User: What chemical problem does this site pose? The target is a secreted protein from Mycobacteriaceae.

Target sequence: MTRWTGLMVAAITLTTGGIAASTAVAPNVACACSCVDVRKDSASIKEWLGHAQAIFVGTPTDTQLISDPETGRTIYQFAVREVYKGDVGPTTTVKVENFGPTCGRSYDIGTEYFVVAGKPDEIPHDTRPNAPAAYGDNRCSLTQVAAGSDLPGPAQTAYGTPHAPTGPAVTLPG

Starting binder, an 82-residue minibinder: DELQRKLKELAKKSAHKQLQYLIFNWYLKKHGGDLKKAVEDFKKLHEKKIEEMREAGYPKEMVDEFERDYKAMLKVVEEAAQ

Modelled complex:
């Protein structure tokens, strides 16, 4: 409830927290990944951008399952146009959960996104089959379709004019 | 071959369909190209995940959109398996 308003995105508290919290599970995952609109004011947006490991504009061009569809994850490869934060290369990879209980996220191949990405592996003691990716993302991040996004303003205020992706190129494994 | 072409076209229309396309082909590979067995596993997984989303209280509109995309993909793969 009130913890939705800005705290649910710190989902490290319960990364398996797709469980509706009728009583004591991990704190405050009352329903599976229930996100709040974090674009309510500029202070909230600034805070969320500050937690990001990378901020870039790019287009997903390919995708790959990691292992068994039921428990695995998906990696998207992005062609990167410009970077606001992080050592992001001309291609990079973003790992996501497949389904909702762990805040699963998908991207439309060919659609440009303003990406606000975090670390690729944040679930402690996760023993699922895995593969490397540069970043991670989820349904609750600020990531959104780039066309019509108002995020470039706050991102430029926080990190300056975006620059070409000069970091190492990272592609899908295999 | 015609099935894969139809699935690729659907997969371009939404992120849900892209994921469902990858999942179906994973099952198809698992079953050595057996369409009927791949369709069975595809259905079992998606019906389970949709039910899990509903039980967990996901927004109705989000679950309904996922289910619509799944059913569009399912129609194509079921027709191919008949």
């Amino acid at each position: 409830m009130t913890r939705w308003t800005g705290l649910m995105v710190a989902a490290i508290t319960l990364t398996t927290g797709g469980i509706a919290a009728s009583t004591a599970v991990a704190p405050n995952v009352a329903c599976a990944c229930s996100c709040v609109d974090v674009r309510k004011d500029s202070a909230s947006i600034k805070e969320w951008l500050g937690h990001a490991q990378a901020i870039f504009v790019g287009t997903p061009t390919d995708t790959q399952l990691i292992s068994d569809p039921e428990t695995g994850r998906t990696i998207y490869q992005f062609a990167v146009r410009e970077v606001y934060k992080g050592d992001v290369g001309p291609t990079t990879t973003v790992k996501v959960e497949n389904f909702g209980p762990t805040c699963g996220r998908s991207y439309d191949i060919g659609t440009e996104y303003f990406v606000v990405a975090g670390k690729p592996d944040e679930i402690p003691h996760d023993t699922r089959p895995n593969a490397p990716a540069a970043y991670g993302d989820n349904r609750c991040s600020l990531t959104q379709v780039a066309a019509g996004s108002d995020l470039p303003g706050p991102a430029q205020t926080a990190y300056g004019t975006p620059h070409a992706p000069t970091g190492p190129a990272v592609t899908l494994p295999g | 071959d015609e099935l894969q072409r139809k699935l690729k076209e659907l997969a371009k229309k939404s992120a849900h369909k892209q994921l469902q396309y990858l999942i179906f082909n994973w099952y198809l590979k698992k079953h050595g190209g057996d369409l009927k067995k791949a369709v069975e596993d595809f259905k079992k997984l998606h019906e389970k995940k949709i039910e899990e989303m509903r039980e967990a209280g996901y927004p109705k509109e989000m679950v309904d959109e996922f289910e619509r995309d799944y059913k569009a993909m399912l129609k194509v793969v079921e027709e191919a398996a008949q």

Model: The site is mostly loops, mixing greasy side chains, charges and exposed backbone. A binder has to cover the greasy parts without stranding polar groups away from water. At the start, its second helix runs from target D108 past L65 to P69, its third meets E70 and F99, and the following loop reaches C33 and G100. Every structure and binding outcome here is computed, not measured.

User: Is the interaction likely to be reinforced by K8R/Q20M?

Model: Yes, likely reinforced, and this mutant becomes the best design so far. Neither binder position, 8 in the first helix or 20 in the second, touches the target steadily before or after. Elsewhere, binder H16 and K49 pick up target F99 and binder E52 meets P101, while K49 leaves E70 and Q18 leaves I109. Any benefit is presumably indirect.

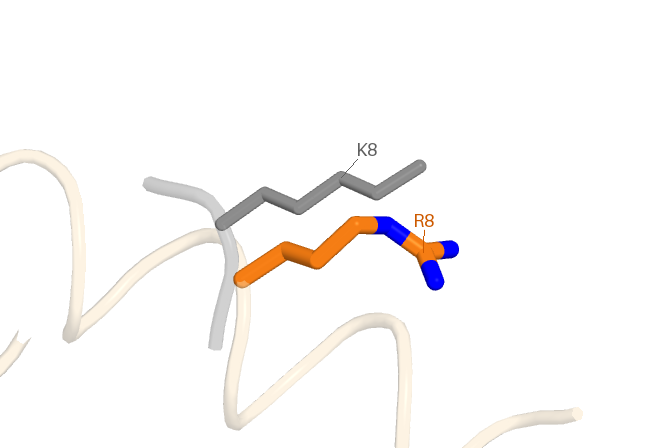
K8R has no target residue near enough to draw; close-ups show old side chains in gray, new ones in orange and target residues in blue. Throughout, dashed lines are the polar contacts of just the one model drawn; the text follows the consensus of the predictions, so the two can differ.

User: Is adding L45F/Y58L likely to be harmful to binding?

Model: No, likely beneficial, so both edits carry forward. In the third helix, binder F45 lies against target P69 and E70 as leucine did, and its ring may cover the proline better. In the loop, binder L58 keeps contact with target P101 but gives up tyrosine's hydrogen bonds to the backbone of G100, P101 and T102. The pair may succeed despite that loss.

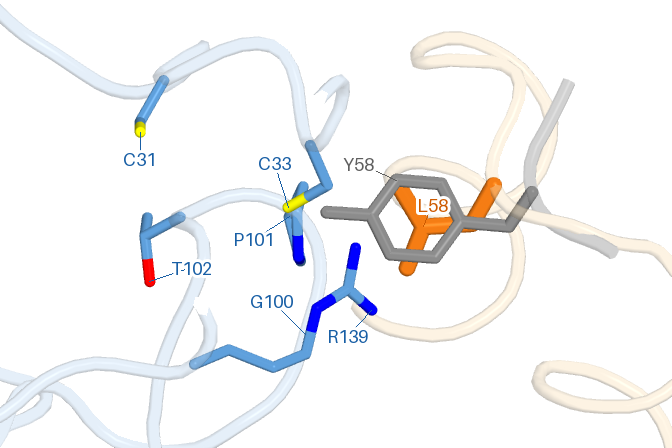
Y58L is shown with target C33, G100, P101 and T102.

User: Does that design hold on more tightly with L58Y/M62F?

Model: Seemingly yes, by prediction, making this the best design so far. The restored binder Y58 rests on target A32, C33 and C103 and hydrogen-bonds to the G100 backbone. In the fourth helix, binder F62 sits on target C103, where methionine met R139. Binder F45 also gains target F99, and W26 bonds to the S67 backbone. Rings plausibly suit the cysteine-rich patch, though neither edit can claim the gain alone.

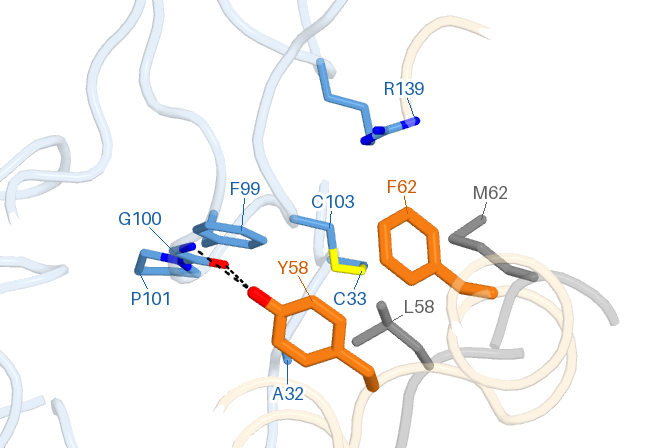
L58Y/M62F is shown with target A32, C33, G100, C103 and R139.

User: What happens to binding if we go with A15L/K49R?

Model: Predicted binding gets much weaker, so the edits are dropped. Binder A15, in the second helix, nestles against target S106, Y107 and D108, with a backbone hydrogen bond to D108. Binder K49, in the third, leans on target F99. The mutant has no reliable placement. Leucine may be too large for so close an approach, but arginine could also be responsible.

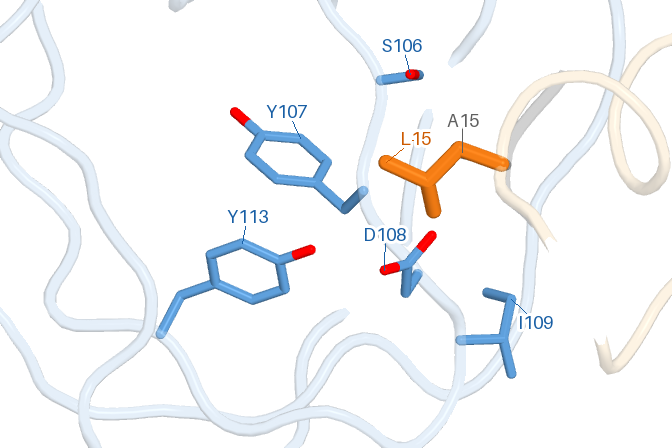
A15L, laid onto the earlier design's pose, is shown with target S106, Y107 and D108.

User: Is A15P/L22P worse at binding than the best design so far?

Model: Yes, it is predicted to be far worse. The binder docks differently: its P15 meets target R3 instead of S106 through D108, although its P22 still touches T63, Q64 and L65 as leucine did. Proline has no backbone NH to donate, and two of them probably distort the second helix.

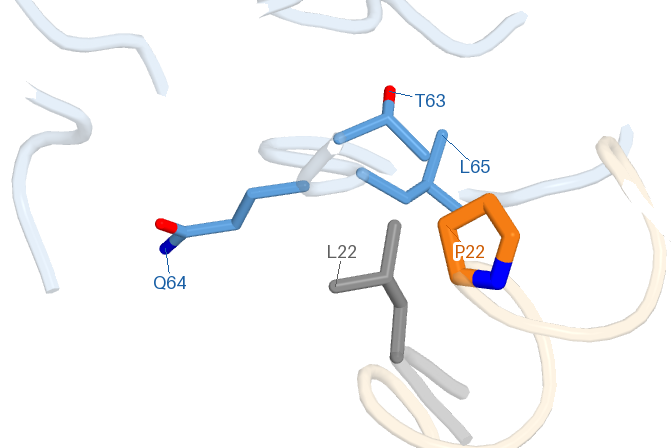
L22P is shown with target T63, Q64 and L65.

User: If we introduced L22V/F62H, should we expect the binder to improve?

Model: No, expect a steep decline. Binder V22 keeps target T63 and L65 but loses Q64, and binder H62 touches P101 instead of C103. The pose shifts, with target F99 trading binder K49 and M53 for L19 and I23. Valine is shorter and less comfortable in a helix, while histidine is more polar than phenylalanine, so either could loosen the fit.

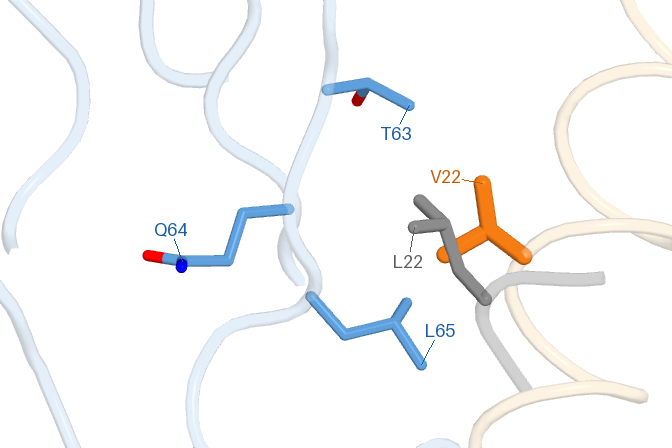
L22V is shown with target T63, Q64 and L65.

User: Is the interaction likely to be reinforced by W26L/Y27L?

Model: No, likely badly undermined. In the second helix, binder W26 spreads over target L65, S67, D68 and P69 and hydrogen-bonds to the S67 backbone, while binder Y27 also covers P69. With leucines, no convincing complex emerges. They offer neither broad flat faces nor a side-chain hydrogen-bond donor, which probably explains the loss.

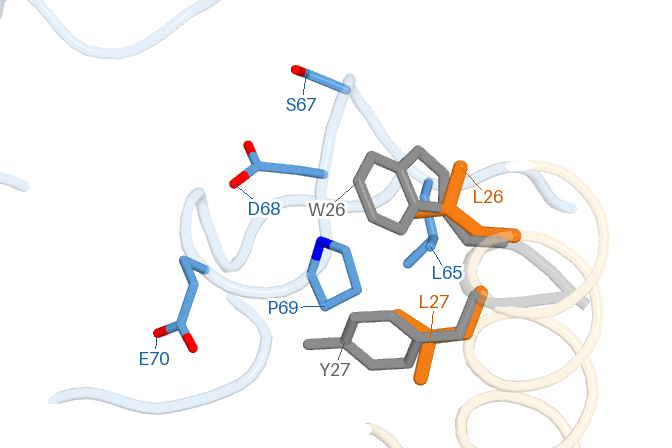
W26L/Y27L, laid onto the earlier design's pose, is shown with target L65, S67, D68 and P69.

User: Is K48S/F62W likely to be harmful to binding?

Model: Yes, likely very harmful, and the docking becomes uncertain. Binder K48, in the third helix, only grazes target E70, though it formed a salt bridge there in the starting design. Serine removes that complementary charge. Tryptophan may also be too bulky where binder F62 meets target C103. The two effects cannot be separated.

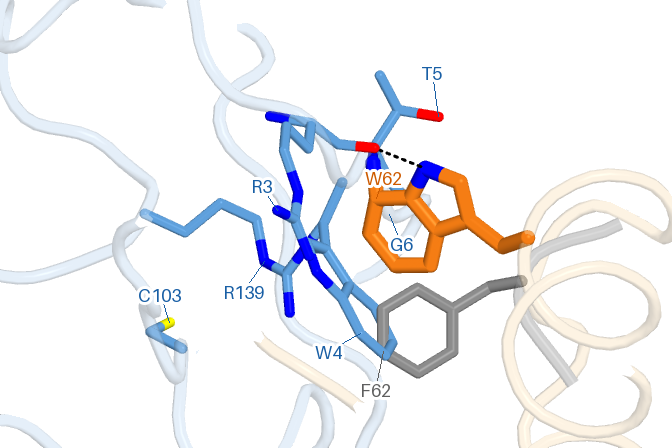
F62W is shown with target C103 and R139 and the stretch from R3 to G6.

User: Does the K48V/Y58F mutant hold on more tightly?

Model: Seemingly not; its predicted grip loosens greatly. Binder F58 retains target C33 and C103 but loses A32 and the hydrogen bond to G100. Binder V48 no longer even brushes target E70, and the pose shifts. The missing hydroxyl is a tempting explanation, but an earlier mutant improved with leucine at 58, so losing the lysine may matter too.

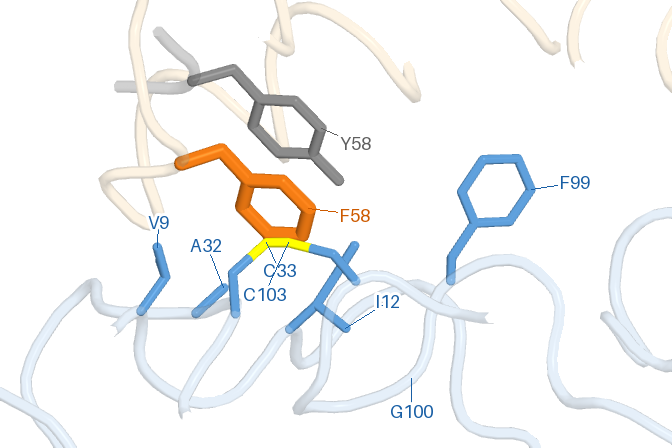
Y58F is shown with target A32, C33, G100 and C103.

User: What happens to binding if we go with F45I/G57A?

Model: It gets much weaker in the prediction, with no dependable pose. Binder F45 spans target P69, E70 and F99, a reach that branched isoleucine may lack. Binder G57 only skims target A32, but glycine can adopt loop conformations that alanine resists, so that edit might displace the neighboring Y58.

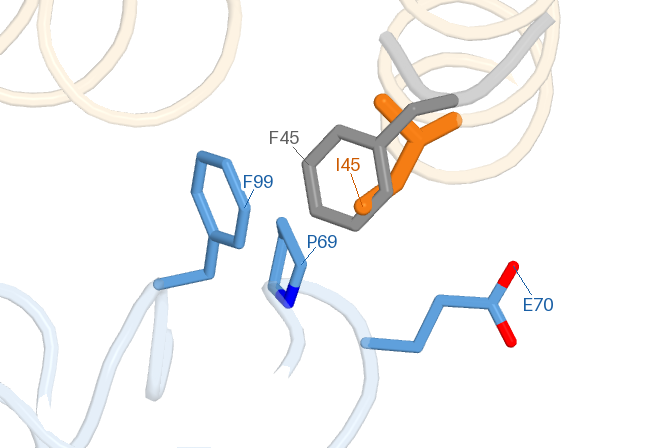
F45I is shown with target P69, E70 and F99.

User: Is K48N/K49R worse at binding than the best design so far?

Model: Yes, far worse by prediction, and the binder finds no clear position. Asparagine removes the positive charge of binder K48 near target E70. Arginine keeps the charge at 49, but its broad tip may sit less well by target F99. Both K49R mutants fare poorly, though each carries another edit.

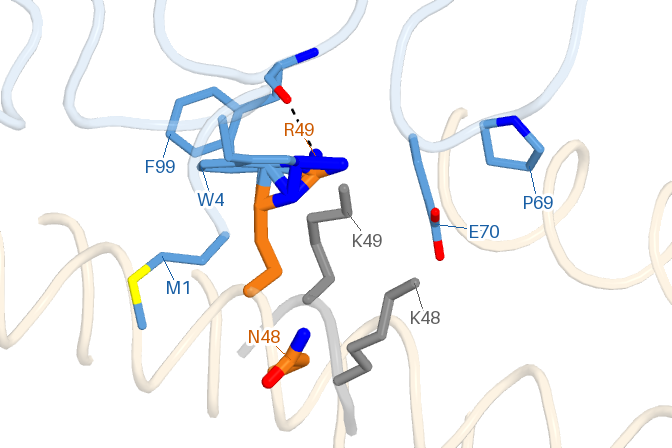
K48N/K49R is shown with target P69, E70 and F99.

User: If we introduced Q18L/L22Q, should we expect the binder to improve?

Model: No, expect a large decline. In the second helix, binder Q18 touches target T63, and L22 lies across T63, Q64 and L65. Swapping them leaves no trustworthy pose. The composition is unchanged, but a polar amide now replaces the leucine facing target L65, which probably spoils a hydrophobic contact.

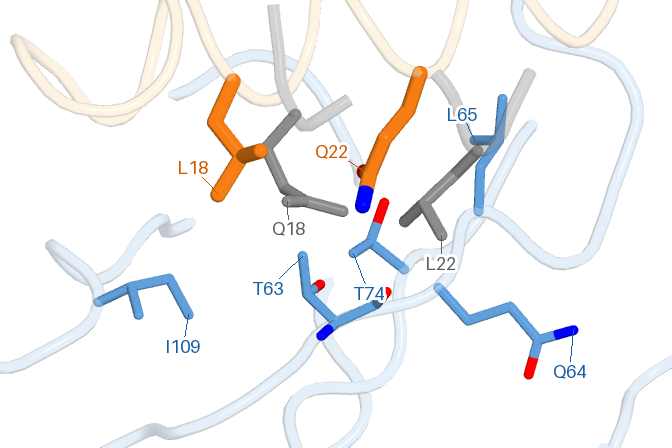
Q18L/L22Q is shown with target T63, Q64 and L65.

User: Is the interaction likely to be reinforced by F45N/A56E?

Model: No, likely severely undermined, with the placement left unresolved. Small, polar asparagine seems a poor substitute for binder F45 between target P69 and F99. Binder A56, at the end of the third helix, has only marginal contact with target A32, and glutamate could add unwelcome bulk and charge there.

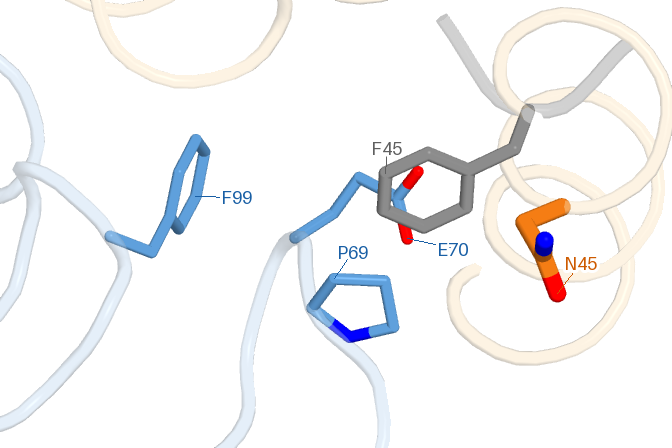
F45N is shown with target P69, E70 and F99.

User: Is S14A/L19V likely to be harmful to binding?

Model: Yes, likely very harmful. Binder residue 14, in the loop before the second helix, is barely within reach of target D108 either way. Binder L19 rests on target N98, whereas valine only brushes Y76, N98 and S106. The pose shifts, and binder W26 loses its packing against target S67. The shorter side chain may leave a gap, though losing serine could also unsettle the helix start.

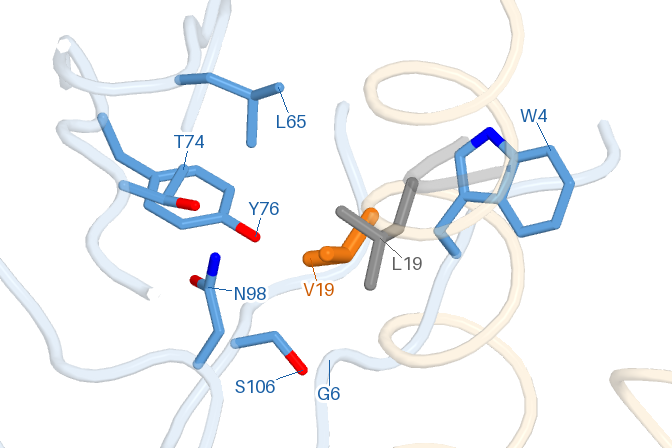
L19V is shown with target Y76, N98 and S106.

User: Does the A15L/K49T mutant hold on more tightly?

Model: Seemingly not; the modelled grip is far looser, with no settled pose. Leucine again replaces the small binder residue facing target S106 through D108, and threonine may be too short to reach target F99 as binder K49 does. Crowding at 15 would explain both A15L mutants, but both also lose K49.

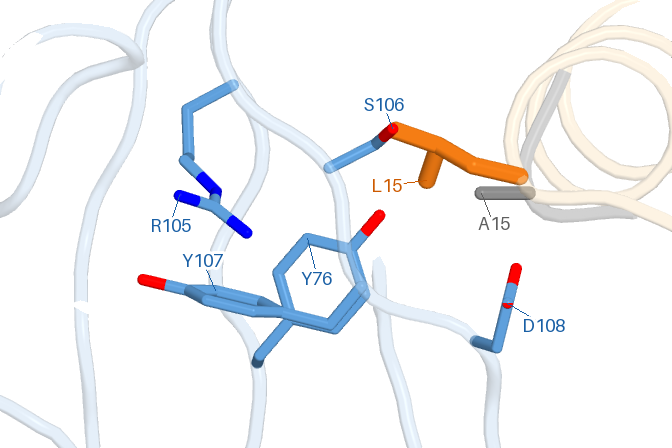
A15L, laid onto the earlier design's pose, is shown with target R105, S106, Y107 and D108.

User: What happens to binding if we go with S14A/F62Y?

Model: Predicted binding gets weaker. Binder Y62 keeps target C103, adds a hydrogen bond to its backbone and touches R139, while binder A14 skims D108 as serine did. These contacts don't explain the decline. The hydroxyl's bond may not repay the water it displaces, or S14A, present in two weaker mutants, may carry the cost.

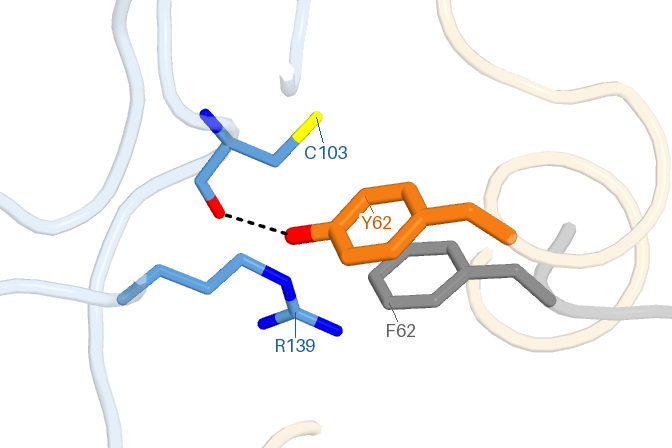
F62Y is shown with target C103 and R139.

User: Which design comes out best overall?

Model: The one carrying K8R/Q20M/L45F/M62F, with tyrosine restored at 58. It is predicted to bind far better than the start, through a confidently modelled interface.

Its sequence: DELQRKLRELAKKSAHKQLMYLIFNWYLKKHGGDLKKAVEDFKKFHEKKIEEMREAGYPKEFVDEFERDYKAMLKVVEEAAQ

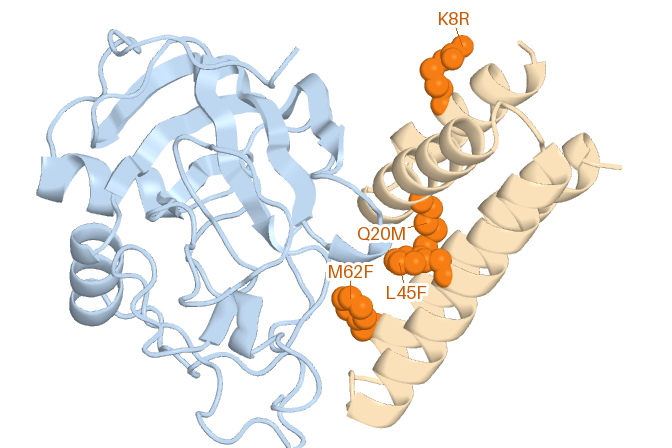
The whole final complex shows the target in pale blue, the binder in pale orange and side chains that differ from the start as orange spheres.

User: So what does this target want from a binder?

Model: The predictions favor an intact second helix with small A15 against target S106 through D108, leucines at 19 and 22 against target N98 and T63 through L65, and aromatic W26 and Y27 around target P69. They favor binder F45 bridging target P69 and F99, with binder K49, M53 and F66 also surrounding F99. At the cysteine patch, they favor binder Y58, bonded to the target G100 backbone, and F62 on target C103.

They argue against prolines in the second helix, bulk at 15, shorter or polar residues at 19, 22 and 45, trimming the rings at 26 and 27, and replacing F62 with larger or more polar rings. Binder S14, K48 and K49 also look worth keeping. Because every edit comes paired with another, these single-position preferences remain inferences.